Side-chain replacements in a minibinder against an HTH cro/C1-type domain

The binder covers a largely helical surface of its target, an HTH cro/C1-type domain-containing protein from Actinomycetota. Phenylalanine, leucine, valine and alanine form a hydrophobic patch there, accompanied by several acidic residues and an arginine.

Target sequence: MPKAIIRKPSESTMKRDVKNMRAVLAERLYDLRSANEFSQAFLAELAGVDRKTINRIENGHFSPALDTIVRLSVALGIAPSDLLKK

Starting binder, 66 residues: VPFSQPLSSYSPEFVRRFVAIVQRAVAAHRRAQGIGSPGERERVNREIIAEARRAMEQLEADDARQ

Predicted structure:
């Protein structure tokens, strides 16, 4: 079995990891929404969130609940993991 | 205010109906992209959104009746 990589947690590491995860999600969501030609309003309706939430996600300013990620993935026709990786 | 509870608390039938509503709206949106008039395309897209919203509100209401 591969050996787990042990990371030393710190306040700066945690804040950086959140920022990086938000950035990946923001880029993936924008690209997939644009590829489907969905407006933010249209996608928001299908995912059960308001339009402001989609805008905040795409600007890297929001951490949506996992359930929101799943609902977005249904609307975009992808696996939820595809929203969380490049 | 759809999805007032965690997704895991909803029945398989609820989830199937949700997916069906979403898939229907996506298909309608794809067809609407073929409308040449930007004004008519925008109007049709607003109707698609309104219909999906009503369907999701009804789905939530049906679920609340237990």
């Amino acid at each position: 079995m591969p050996k787990a990589i042990i990371r030393k947690p710190s306040e700066s590491t945690m804040k950086r990891d959140v920022k990086n995860m938000r950035a990946v999600l923001a880029e993936r969501l924008y690209d997939l929404r644009s590829a489907n030609e969905f407006s933010q309003a249209f996608l928001a309706e299908l995912a059960g969130v308001d339009r402001k939430t989609i805008n905040r996600i795409e600007n890297g300013h929001f951490s949506p609940a996992l359930d929101t990620i799943v609902r977005l993935s249904v609307a975009l026709g992808i696996a939820p993991s595809d929203l969380l990786k490049k | 205010v759809p999805f007032s509870q965690p997704l895991s608390s909803y029945s398989p039938e609820f989830v199937r109906r949700f997916v069906a509503i979403v898939q229907r709206a996506v298909a309608a949106h794809r067809r609407a992209q073929g409308i040449g008039s930007p004004g008519e395309r925008e109007r049709v897209n607003r109707e698609i959104i309104a219909e999906a919203r009503r369907a999701m509100e009804q789905l939530e209401a049906d679920d609340a009746r237990q």

At the start, the binder's N-terminal loop touches target G48, D67, V70 and R71. Its helix 1 runs across the hydrophobic patch to target E37, and its helix 2 lies against target F42, E45 and L46. Every structure and effect described here is predicted, and none comes from a measurement. Each mutant carries replacements in the binder and is compared with the working design, the best sequence up to that point.

1. What does V19M/H29M, in helix 1, do to the starting design? Prediction: The mutant scores far below it. Binder V19 only grazes target V74, but H29 hydrogen-bonds to the backbone of target E37 and rests against E37, F38 and F42. Methionine cannot donate that hydrogen bond, a plausible cause, although the mutant has no reliable modelled placement and neither replacement is tested alone.

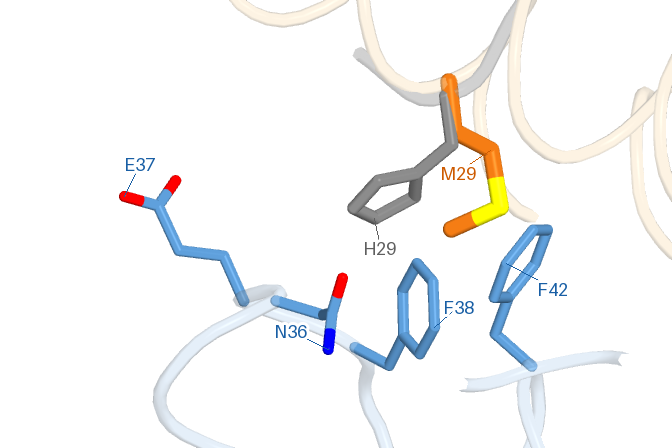
H29M overlaid on the working design near target E37, F38 and F42, with the old side chain gray, the new one orange and target residues blue. The close-ups each come from a single predicted structure, whose polar contacts are dashed; a bond that most other predictions lack is treated as absent in the text.

2. How does A25R, in the middle of helix 1, fare? Prediction: It is expected to reduce affinity sharply. The small binder alanine sits against target F42, and with arginine no dependable complex emerges. A long, charged side chain probably fits poorly beside that aromatic ring.

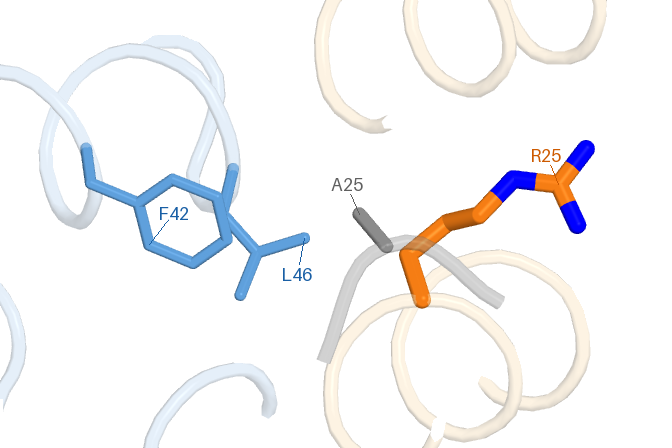
A25R with target F42 and L46.

3. What follows from shortening the next side chain with V26A? Prediction: Computed binding is reduced. Valine lies against target F38, whereas alanine only brushes F38 and L46. Binder F18, A25 and R53 also lose their packing with target R71, F42 and E45, respectively. Alanine seems too small to fill this hydrophobic space.

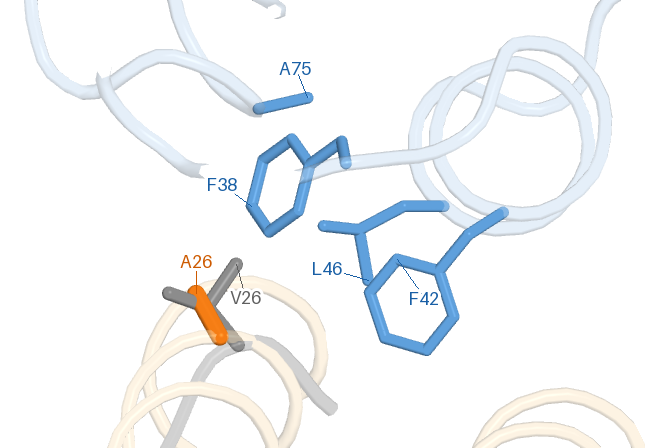
V26A among target F38, F42, L46 and A75.

4. And from lengthening it with V26I? Prediction: This mutant also scores below the working design. Isoleucine keeps target F38 and reaches A75, but binder F18, V22 and A25 come away from target R71, L46 and F42, respectively. Taken with V26A, this suggests that the site is sized for valine.

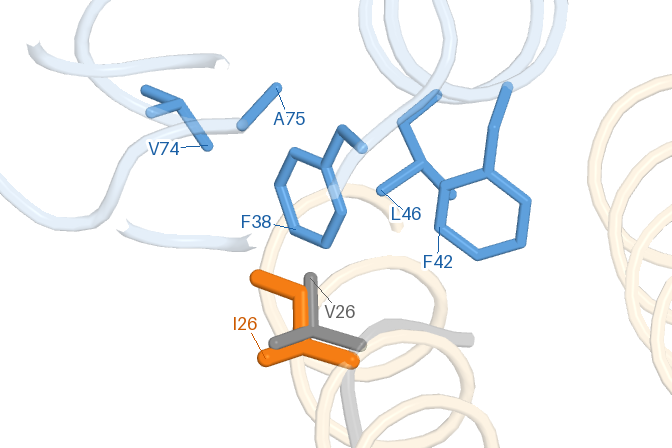
V26I among target F38, F42, L46, V74 and A75.

5. What is the effect of Q33D, late in helix 1? Prediction: It is expected to reduce affinity. Glutamine hydrogen-bonds to target E37, while aspartate brings a negative charge close to that glutamate, making repulsion a likely cause. Binder F18, A25 and R53 lose packing contacts as well.

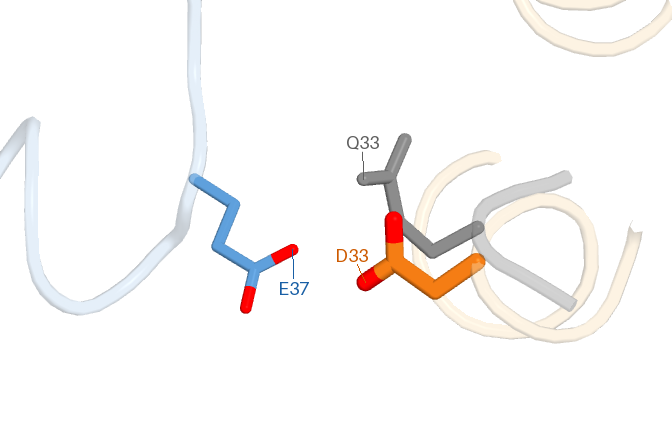
Q33D beside target E37.

6. What happens when H29V/I49Y alters both helices? Prediction: Modelled binding is greatly reduced. Valine cannot supply the hydrogen bond from binder H29 to the target E37 backbone, and tyrosine adds bulk where I49 meets target F42 and E45. Either could be responsible, and the mutant's position on the target is too uncertain to tell.

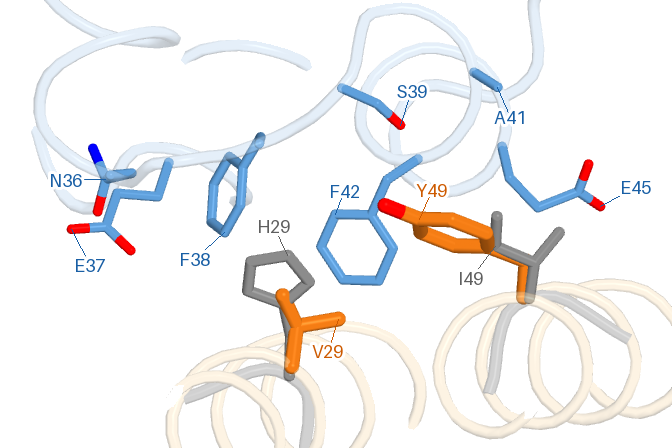
H29V/I49Y overlaid on the working design near target E37, F38, F42 and E45.

7. How does I48R/R53S, in helix 2, compare? Prediction: It scores far below the working design, with no trustworthy bound arrangement. Arginine introduces a charge where binder I48 lightly touches target F42, and serine cannot replace the salt bridge from binder R53 to target E45. Their separate costs are unknown.

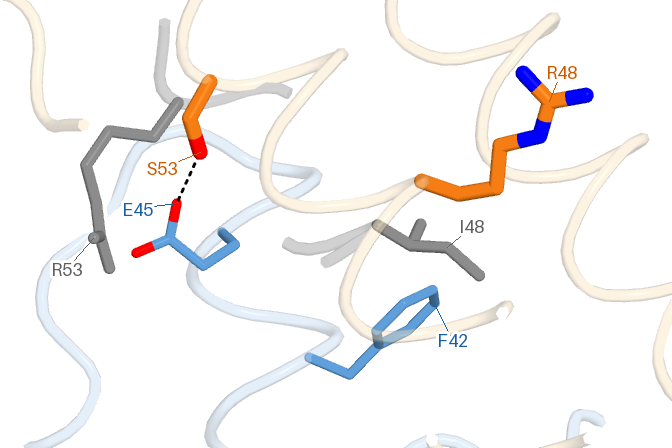
I48R/R53S with target F42 and E45.

8. What about I48Y by itself? Prediction: A large reduction in affinity is expected. Tyrosine makes fuller contact with target F42 than isoleucine does, yet binder L7 loses its packing with target D67, and binder H29 with target E37. The large ring may shift the binder at the expense of more distant contacts.

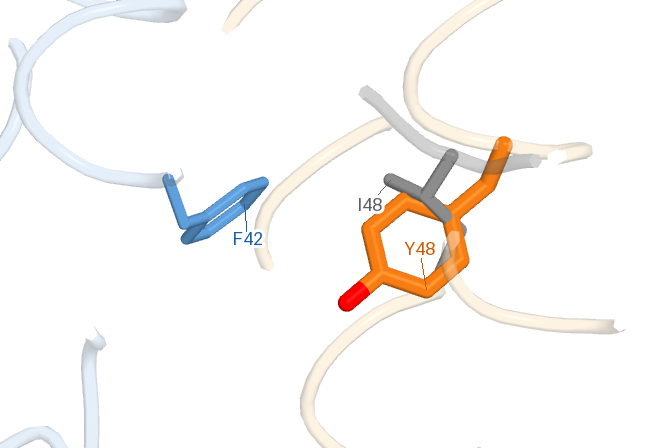
I48Y beside target F42.

9. What does a positive charge in helix 1, through Q33R, do? Prediction: Computed binding is improved, and this mutant becomes the working design. The hydrogen bond to target E37 gives way to a salt bridge, with arginine also lying along the glutamate, although binder A25 loses contact with target F42. Given the opposite result with Q33D, charge complementarity is a reasonable explanation, perhaps helped by arginine's reach.

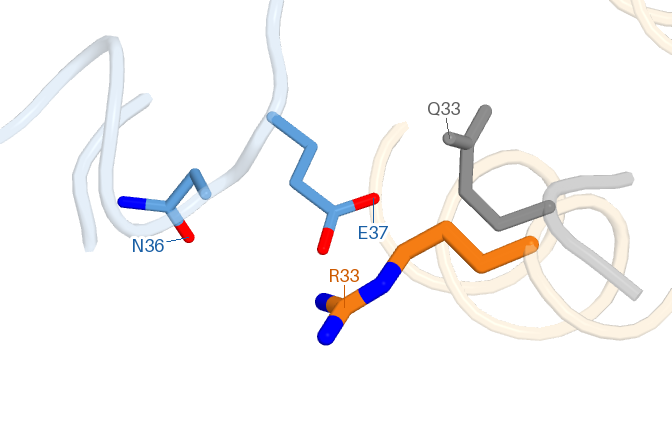
Q33R with target N36 and E37.

10. With R33 carried forward, how does R30T/I48W fare? Prediction: It scores far below the new working design. Beforehand, binder R30 in helix 1 has no consistent partner and I48 rests on target F42. The mutant cannot be placed with confidence. Tryptophan's bulk is a suspect in view of I48Y, but R30T may contribute.

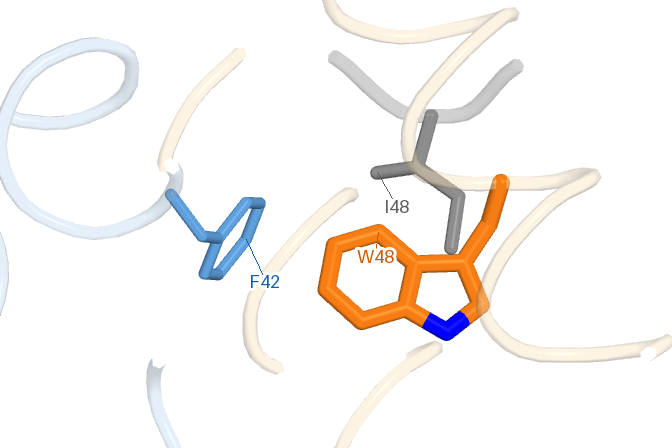
I48W beside target F42.

11. What comes of F3I/R33Q, which changes the N-terminal loop and restores glutamine in helix 1? Prediction: Modelled binding is reduced. Binder F3 lies against target R71, which isoleucine scarcely reaches. Glutamine gives up the salt bridge and only skims target E37, and binder P2 leaves target G48. Undoing Q33R probably explains some of the loss, while the share of F3I is unresolved.

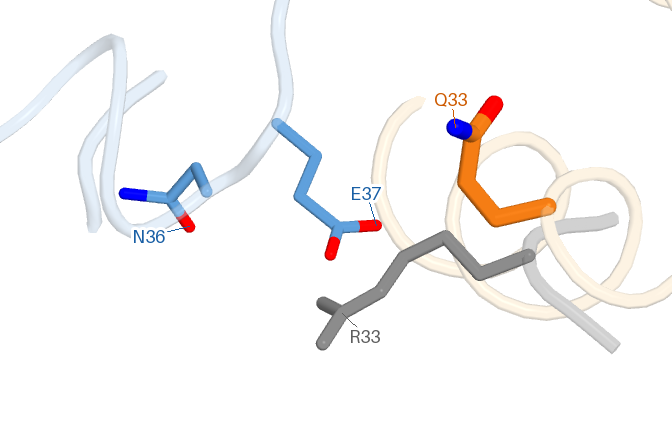
R33Q with target N36 and E37.

12. What if R33K/R53H replaces an arginine in each helix? Prediction: The pair is expected to reduce affinity. Lysine touches target E37 without a salt bridge, and histidine trades the salt bridge with target E45 for hydrogen bonds to its side chain and backbone. Binder H29 loses its hold on target E37, and binder L7 takes over from F18 against target R71. Positive charge alone may be insufficient at position 33, though lysine is not tested separately.

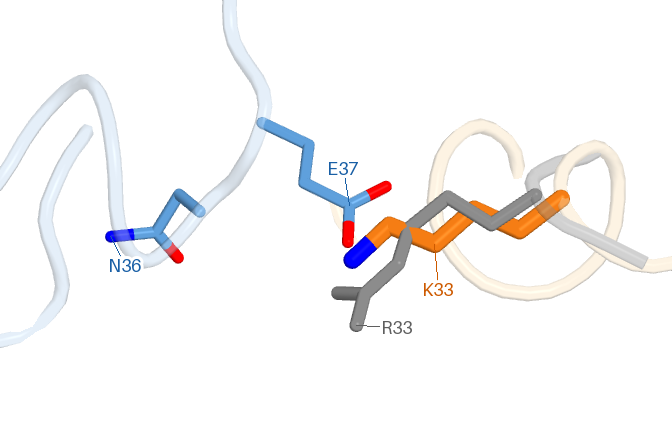
R33K with target N36 and E37.

13. How does N45D/A52L, in helix 2, compare? Prediction: It scores above the working design, and both replacements are carried forward. Binder N45 has no lasting contact, whereas D45 meets target F42. Binder A52 hardly reaches target L46, whereas L52 settles against both E45 and L46. Binder V26 also gains target L46, although R33 loses its salt bridge. Fuller coverage of the hydrophobic patch may outweigh that loss, but neither replacement can be credited alone.

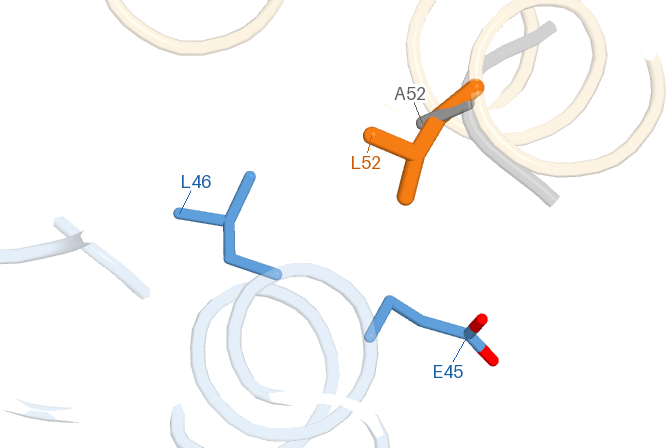
A52L with target E45 and L46.

14. What does V1M/R53H, at the N terminus and in helix 2, do? Prediction: Computed binding is essentially unchanged, so the working design stays. Methionine brushes target E45 and G48, where valine has no regular contact. Histidine hydrogen-bonds to target E45 in place of the salt bridge, and binder L7 gains contact with target V70. A hydrogen bond may therefore suffice at position 53.

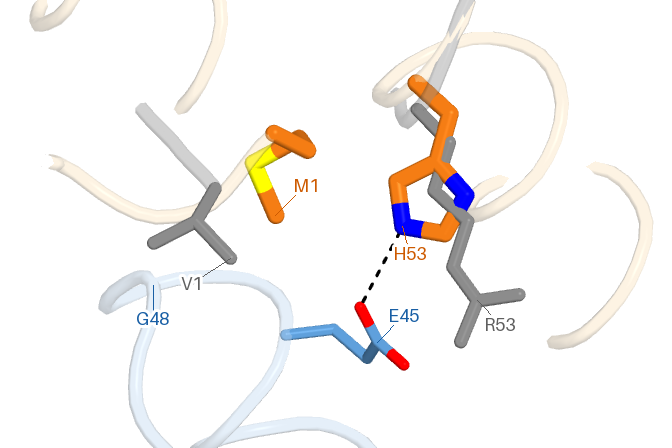
V1M/R53H with target E45 and G48.

15. What is the effect of S4Q, in the N-terminal loop? Prediction: The mutant scores about level with the working design and is not kept. Neither serine nor glutamine engages the target consistently, which probably explains the indifference.

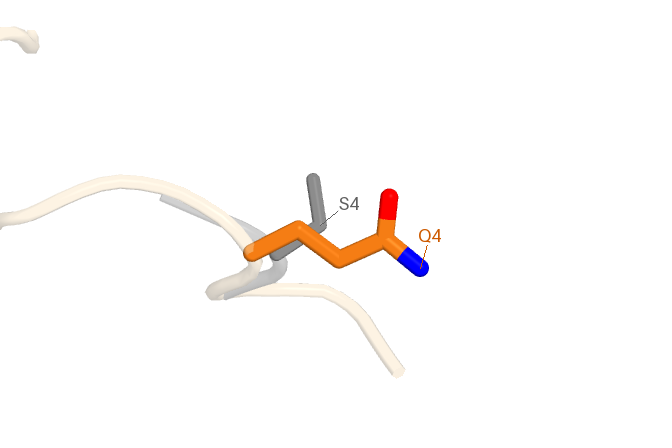
S4Q, with no target residue near enough to be drawn.

16. How does V22A/L52M, with a replacement in each helix, fare? Prediction: Modelled binding is much reduced. Binder V22 nestles against target L46, V74 and A75, while alanine retains only a faint touch on L46. Methionine keeps leucine's partners, target E45 and L46. Among other shifts, binder F18 moves from target R71 to G48, and binder V19 leaves target V74. The contacts point toward V22A, without clearing L52M.

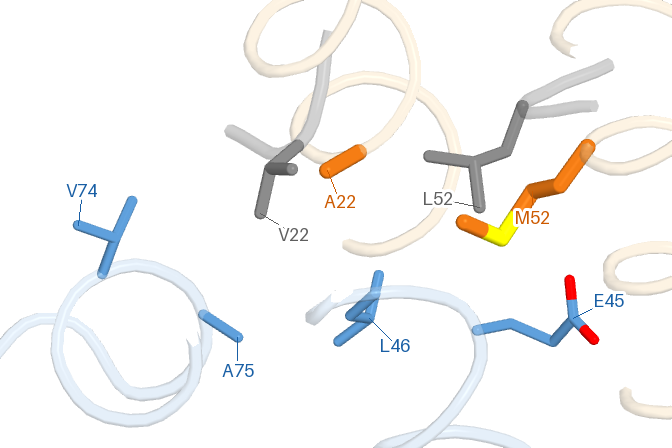
V22A/L52M among target E45, L46, V74 and A75.

17. What if that helix 1 valine becomes aromatic, in V22F? Prediction: This is expected to reduce affinity severely. Valine's fit against target L46, V74 and A75 gives way to a complex too uncertain to interpret. Phenylalanine probably overfills a space that alanine underfills.

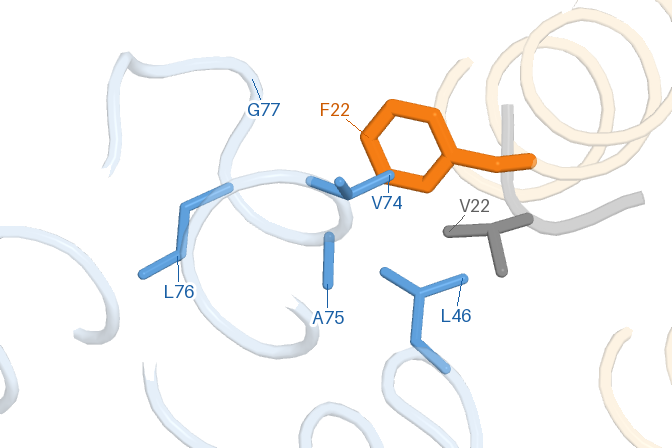
V22F near target L46, V74 and A75.

18. What happens with I48L, an exchange of isomers in helix 2? Prediction: The mutant scores below the working design. Leucine only grazes target F42, which isoleucine contacts fully, and binder V19 loses target V74. New contacts from binder A25, D45 and I49 to target F42, S39 and A41, respectively, apparently do not compensate. Branching seems to matter here as well as size.

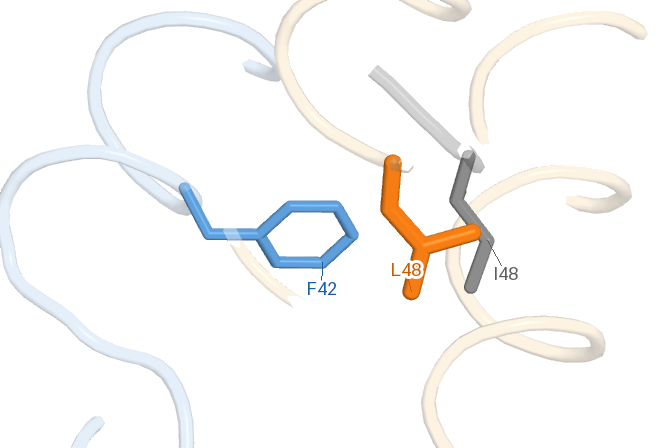
I48L beside target F42.

The best design overall is mutant 13, which carries Q33R/N45D/A52L. It scores far above the start, and its interface is predicted with confidence.

Final sequence: VPFSQPLSSYSPEFVRRFVAIVQRAVAAHRRARGIGSPGERERVDREIIAELRRAMEQLEADDARQ

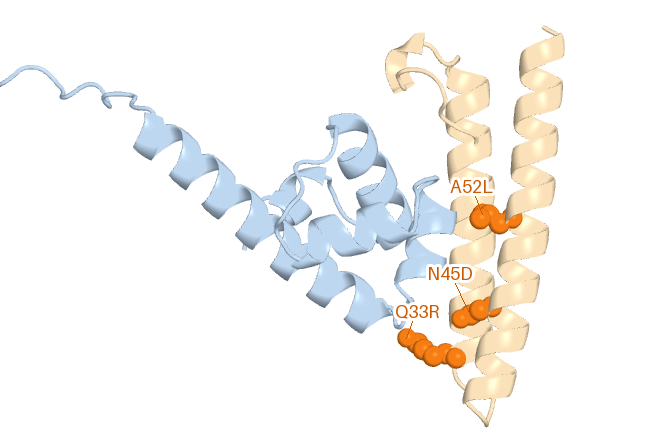
The final complex, with the target pale blue, the binder pale orange and the Q33R/N45D/A52L side chains as orange spheres.

What does this target want from a binder? The predictions favor closely fitted hydrophobic side chains: valines at binder positions 22 and 26 over target F38, L46, V74 and A75, and isoleucines at 48 and 49 against target F42. Binder L52 and D45, favored as a pair, extend the coverage of target F42, E45 and L46. Binder P2, F3, L7, F18 and V19 complete the interface at target G48, D67, R71 and V74.

At the target's glutamates, the predictions favor binder H29 bonding to the E37 backbone, arginine at 33 beside E37, and arginine or possibly histidine at 53 facing E45. They argue against a negative charge at binder position 33, arginine at 25, larger or smaller side chains at 22 and 26, and aromatic rings or leucine at 48.